Client: A methionine flanked by phenylalanines marks this site on the strands of a Flavobacteriaceae lipid/polyisoprenoid-binding YceI-like domain-containing protein.

The target sequence is: MKRILLFISFIAFTAFTSTYFDFKESLEIVVKEDSEVSISGTSNINSFNCCYNISKLESPVPVYFEFREKNMYFQSTVLELESDCFDCGHNAINKDFNKLLKTQVYPKIKLKLLAIERNSEQNNTFNAKVEIYIADVVNCFVFPVKVSKEEDMRFIGDISLDLRDYKLEAPKKMMGLITVNPNVNVNFNLHLKEI

The starting design, a three-helix minibinder of 81 residues, is: GRPPSSSFYFTLQAGVLLEQAETPEDRAEVIEFAQEIMRVYRARRAGRLTPEEDARAIRRLMRDNARLFRELRRHVRERRQ

Predicted starting complex, target first:
Amino acid sequence: MKRILLFISFIAFTAFTSTYFDFKESLEIVVKEDSEVSISGTSNINSFNCCYNISKLESPVPVYFEFREKNMYFQSTVLELESDCFDCGHNAINKDFNKLLKTQVYPKIKLKLLAIERNSEQNNTFNAKVEIYIADVVNCFVFPVKVSKEEDMRFIGDISLDLRDYKLEAPKKMMGLITVNPNVNVNFNLHLKEI
Amino acid sequence: GRPPSSSFYFTLQAGVLLEQAETPEDRAEVIEFAQEIMRVYRARRAGRLTPEEDARAIRRLMRDNARLFRELRRHVRERRQ
């Protein structure tokens, strides 16, 4: 009777624990040179696109994640972008971009990955949760990323942000006749290789 | 066979399979599959596999989990219809 009760208890315990799957992993990811990171926006008269020089990224990037249930949670996975490594296509626009971002005081933009969660609509689309640090201010974003894999991984997505949420004011030009829209997009197409 | 290139990508696929698993037995299969993949990736990363051993490990994983991959493909097709 005791042996039957212990056996039943063991089966119940193992059945309960088999429905939960958690693990931790540490790896490194190389951001390949054909990757793209850009910040785009508009004014009342034109649009602009500032492309990051990918060769200036620190690589490989260490990645520490925990898989819990169906989702991935990250610790200390940070991509640092030197603000003066963006090229907006014109020296004058580059200077305005760096003045806007207060680059002399805050030389880096940081993207901290917090989570990747399943998007129930499609198998290749996930919801990424990211903190973005600009000019000593942090905001959190949840946005869809499209993930594909042939040999290496590719992550594609865009994030809409509002410069006013960073307490930044876009410069006004020609005595206020040219006004930059505070809503900008961060666009990325990351070619990633695990090592 | 060609080795899986990313434990990160296969971890994402395990999450998809876990969401779609309808029974505790199916869920346990997905968990074991994910654990086996992670074991192979860790061994490869540590340099403990020869190229022949790596290829054999991958072929075994694909064979032993072939129905999980078929189930995933079937569910994707059904959702697209």

How should I read the ranking of its variants?

Consultant: All structures and outcomes here are computed, not measured, so they may be mistaken. Each round compares one replacement with the running best, initially the starting design.

Client: Binder V16, in helix 1, rests against target R118. How would binding shift with V16D?

Consultant: It would probably weaken, so V16 stays. The aspartate forms a salt bridge with R118, but that may not repay the cost of losing nonpolar contact and stripping water from a charge.

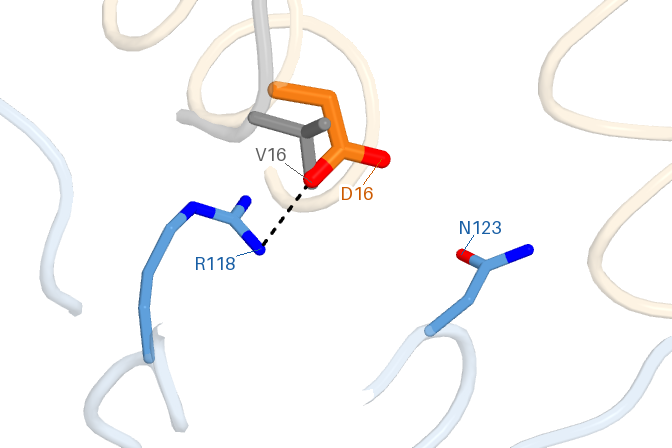
V16D beside target R118 and N123, with the old side chain gray, the new one orange and target residues blue. Here and below, any dashes link polar atoms that lie close in one sampled model; the text goes by what most predictions agree on, which may be fewer bonds.

Client: Binder A34, in helix 2, has no consistent target contact. Would A34Y bind any differently?

Consultant: Yes, more weakly, by prediction. The variant has no reliable placement on the target. Perhaps a bulky ring cannot fit where alanine does.

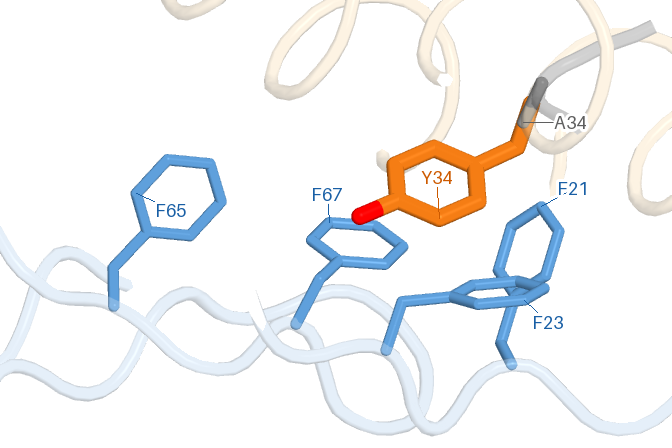
A34Y with target F21, F23, F65 and F67.

Client: Binder R45, also in helix 2, just grazes target I195. How does R45H affect the favourability of binding?

Consultant: It is predicted to go down. The bound arrangement becomes uncertain, and arginine's faint contact does not explain the loss.

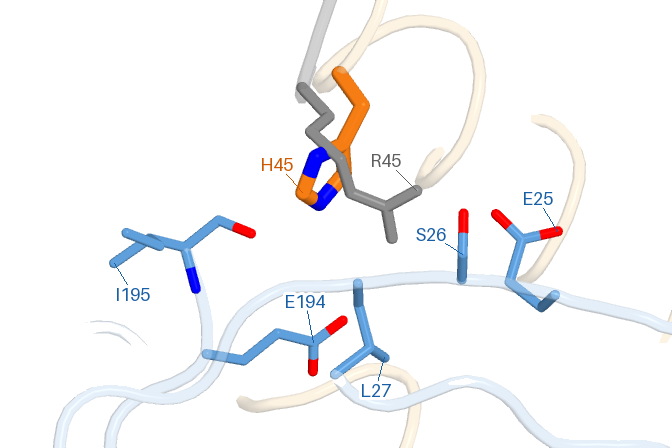
R45H with target E25, S26, L27, E194 and I195.

Client: Binder F8, in helix 1, nestles among target F65, M72, F74, M153 and F155, while its backbone hydrogen-bonds to E194. Is F8N expected to increase affinity?

Consultant: No, a large decrease is expected, and no dependable complex emerges. Small, polar asparagine probably leaves this greasy pocket underfilled, with its amide short of hydrogen-bond partners.

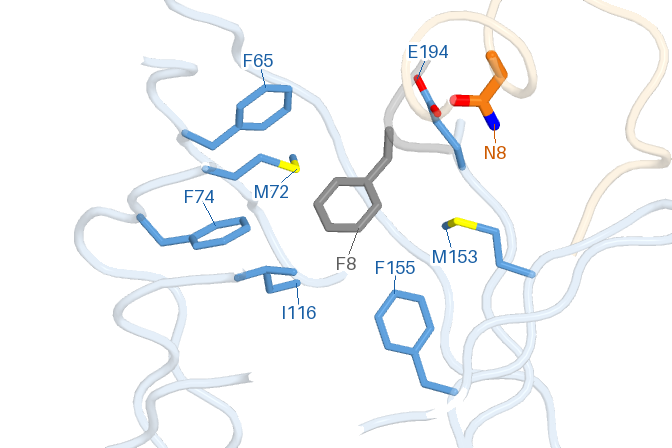
F8N laid onto the earlier design's pose, with target F65, M72, F74, M153 and F155.

Client: Binder R2, in the opening loop, makes no lasting target contact. Does R2K improve binding?

Consultant: No, predicted binding stays about the same, so R2 remains. Lysine finds no steady partner either, and keeping a positive charge there presumably changes little.

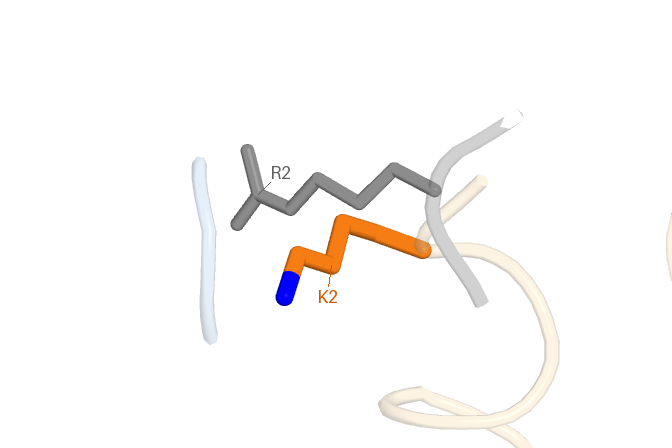
R2K with the old binder laid onto the new pose and no target residue near enough to draw.

Client: Binder L12, in helix 1, sits against target M72, I116, F126 and V147. Is L12K bad news for binding?

Consultant: Yes, modelled binding suffers badly. The binder's position becomes unclear, plausibly because burying a charge among these nonpolar side chains is costly.

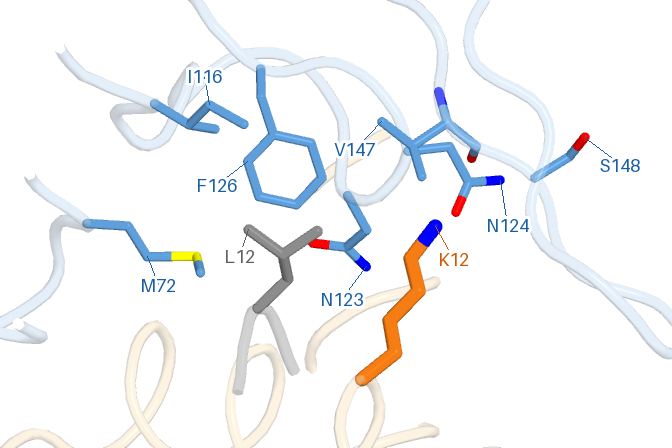
L12K laid onto the earlier design's pose, with target M72, I116, F126 and V147.

Client: Binder Y9, in helix 1, lies against target V147, K149 and M153. How would binding shift with Y9N?

Consultant: It would probably not shift much, and Y9 stays. Asparagine keeps only the M153 contact, which suggests the ring's other contacts add little net benefit.

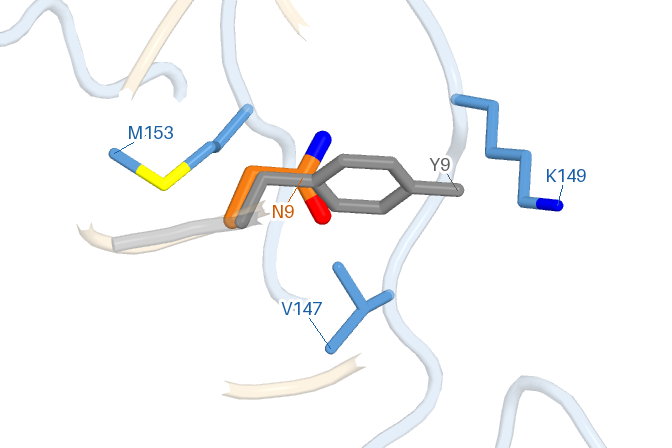
Y9N with target V147, K149 and M153.

Client: Back to binder F8, in the pocket lined by target methionines and phenylalanines. Would F8Y bind any differently from the running best?

Consultant: Yes, far more weakly in the prediction, with no trustworthy bound structure. Tyrosine adds only a hydroxyl, so the pocket seems intolerant of extra polarity, extra length or both.

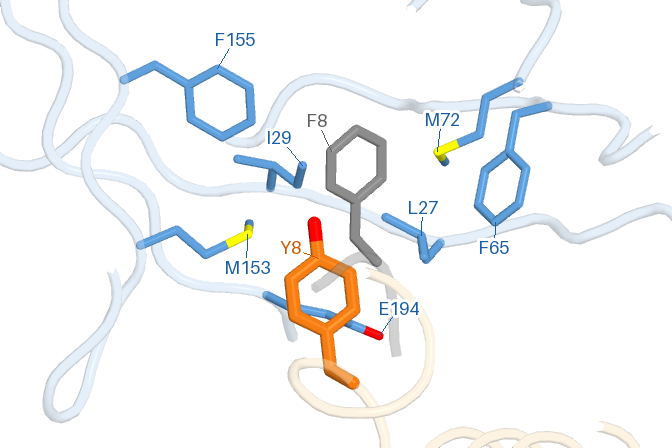
F8Y laid onto the earlier design's pose, with target L27, I29, F65, M72, M153 and F155.

Client: How does L12N affect the favourability of binding, given the binder leucine's contacts with target M72, I116, F126 and V147?

Consultant: It is computed to fall steeply, and the variant cannot be placed with confidence. Since neutral asparagine and charged lysine both fare poorly, the shared problem is probably a polar group replacing hydrophobic packing.

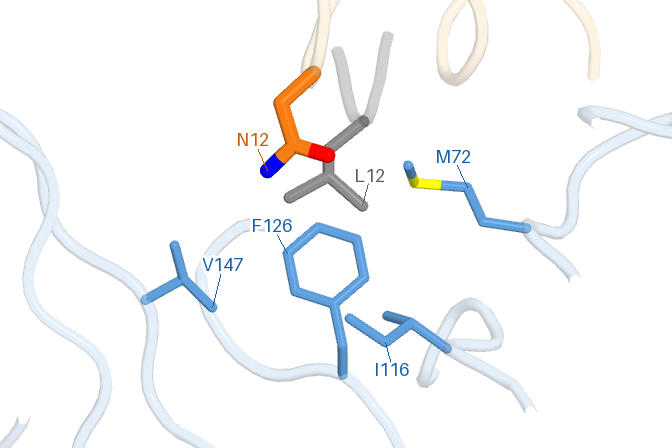
L12N laid onto the earlier design's pose, with target M72, I116, F126 and V147.

Client: Binder R79, in helix 3, brushes target Q122 and N123. Is R79I expected to increase affinity?

Consultant: No, essentially no change is expected. Isoleucine meets target N123 and N124, binder E19 gains a salt bridge to target K70, and binder M38 reaches target F65. These added contacts bring no evident advantage, and the starting design remains the running best.

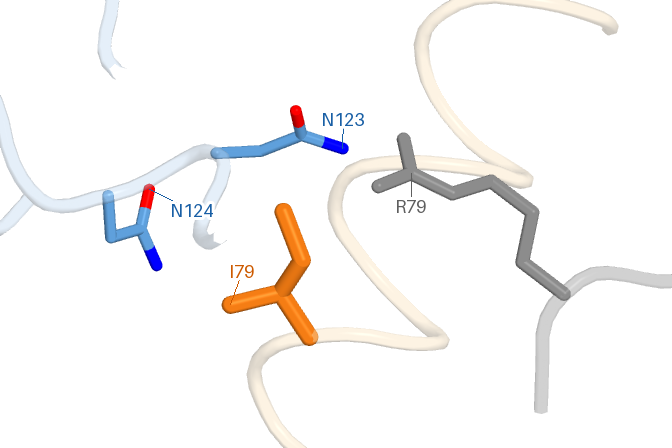
R79I with the old binder laid onto the new pose, beside target N123 and N124.

Client: Returning to binder R45 and its glancing contact with target I195, does R45Y improve binding?

Consultant: No, it is predicted to bind far worse, with no settled position on the target. Histidine and tyrosine both give up arginine's flexible reach and dependable positive charge, which may matter near target E25 and E194.

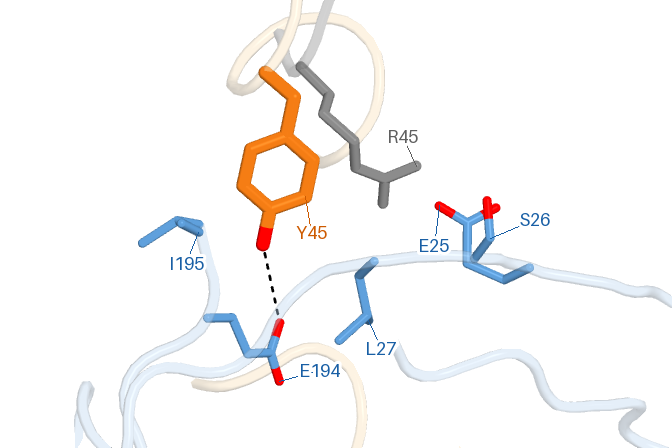
R45Y with target E25, S26, L27, E194 and I195.

Client: Is F8I bad news for binding? It removes the binder ring that touches target F65, M72, F74, M153 and F155.

Consultant: No, good news: predicted binding rises, and F8I enters the running best. Isoleucine keeps M72, M153 and the backbone hydrogen bond to E194, and trades the target phenylalanines for L27. Elsewhere, binder P4 meets target K149, binder R45 meets target L27, and binder E19 forms a salt bridge with target K70.

Unlike asparagine and tyrosine, isoleucine has a wholly nonpolar side chain, and its compact, branched shape may seat the helix better than phenylalanine does.

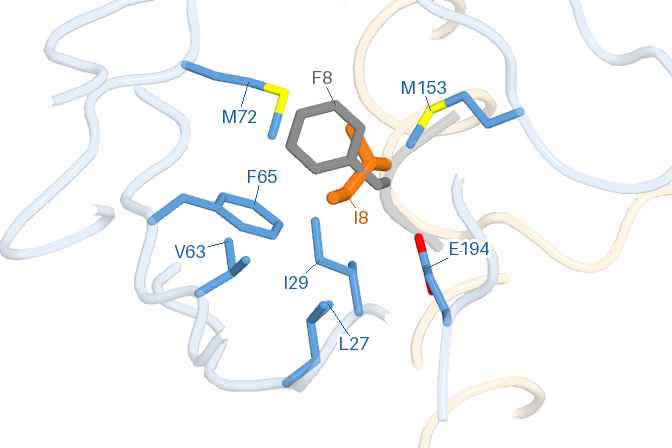
F8I with target L27, I29, F65, M72, M153 and E194.

Client: Binder Q20, in helix 1, has no regular partner on the target. How would binding shift on adding Q20L?

Consultant: It would probably stay level, so Q20 is kept. Leucine finds no partner either. The contacts of binder P4 with target K149 and binder E19 with target K70 disappear, hinting that neither is central to the gain from F8I.

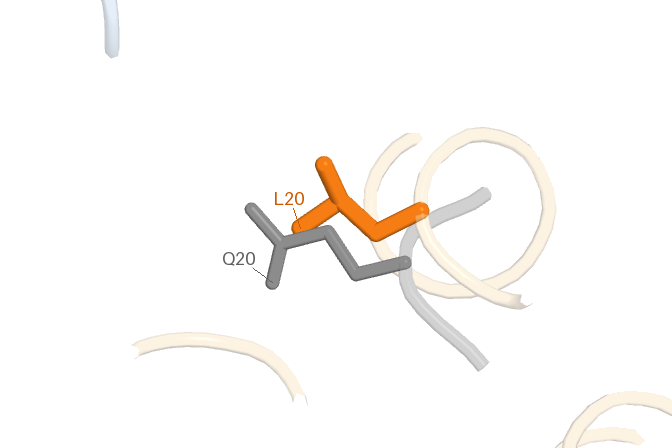
Q20L, with no target residue near enough to draw.

Client: In the running best, binder M38 in helix 2 leans on target F23 and E25. Would M38V bind any differently?

Consultant: Yes, far more strongly, by prediction, and it is carried forward. Valine keeps F23 and lets go of E25, while binder R42 gains a hydrogen bond to the backbone of target K24. The shorter side chain may let helix 2 settle closer, and it has less flexibility to lose on binding.

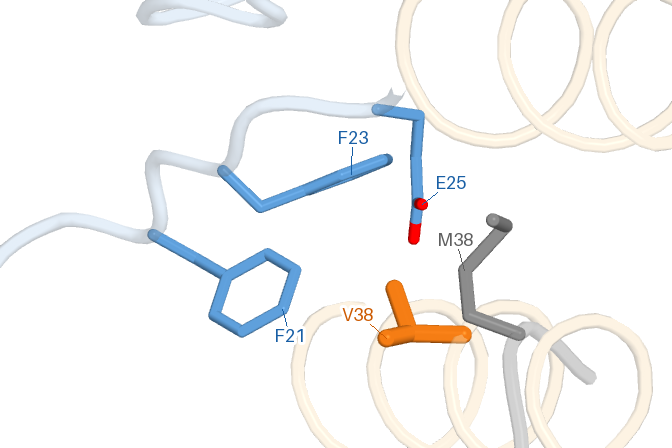
M38V with target F21, F23 and E25.

Client: Binder M62, in helix 3, makes no persistent target contact. Is M62D bad news for binding?

Consultant: No, modelled binding rises, and the replacement joins the running best. Aspartate forms a salt bridge with target K149. Unlike V16D, it sacrifices no existing packing against the target, which may be why this charge pair pays.

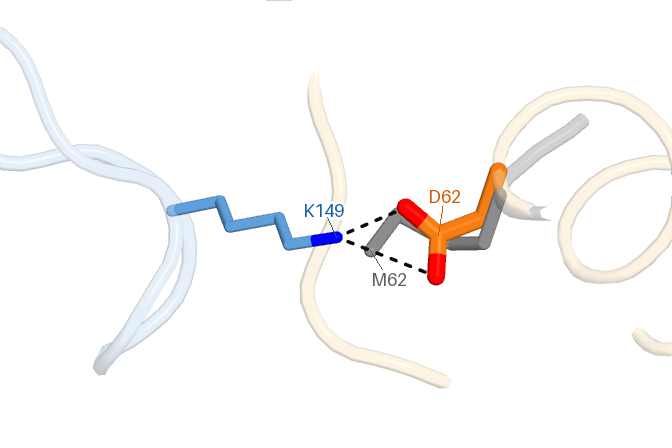
M62D with target K149.

Client: Which design comes out best overall?

Consultant: F8I/M38V/M62D, which is predicted to bind far better than the start and has a confidently modelled interface.

Its sequence is: GRPPSSSIYFTLQAGVLLEQAETPEDRAEVIEFAQEIVRVYRARRAGRLTPEEDARAIRRLDRDNARLFRELRRHVRERRQ

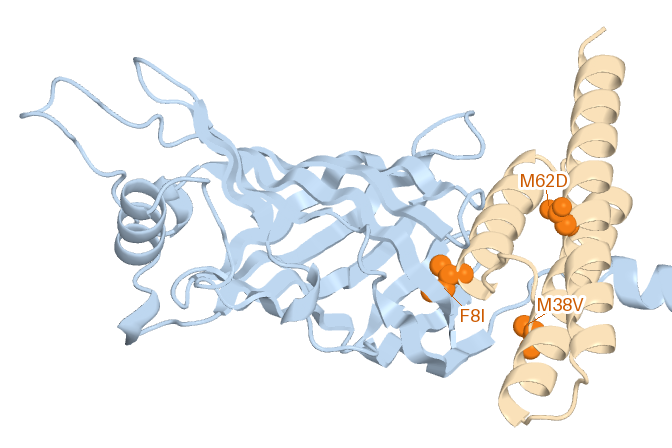
The whole final complex, with the target pale blue, the binder pale orange and the F8I/M38V/M62D side chains as orange spheres.

Client: What does this target want from a binder?

Consultant: The predictions favor a nonpolar face on helix 1. Binder I8 fits among target L27, I29, M72 and M153, and binder L12 meets that same central M72 along with I116, F126 and V147. Binder V16 extends the packing to target R118, N123 and F126.

On helix 2, they favor small side chains at binder positions 34 and 38, with alanine against target F21 and valine against F21 and F23.

Around that core, they favor complementary charges: binder R42 pairs with target E25, binder R45 with target E25 and E194, and binder D62 with target K149. Binder S6 and S7 also hydrogen-bond to target E194, though no replacement tests them or R42. The replacements tried at binder positions 2, 9, 20 and 79 make little predicted difference.

The predictions argue against polar side chains at binder positions 8 and 12, even tyrosine at 8, and against aspartate at 16, a bulky ring at 34, and histidine or tyrosine at 45.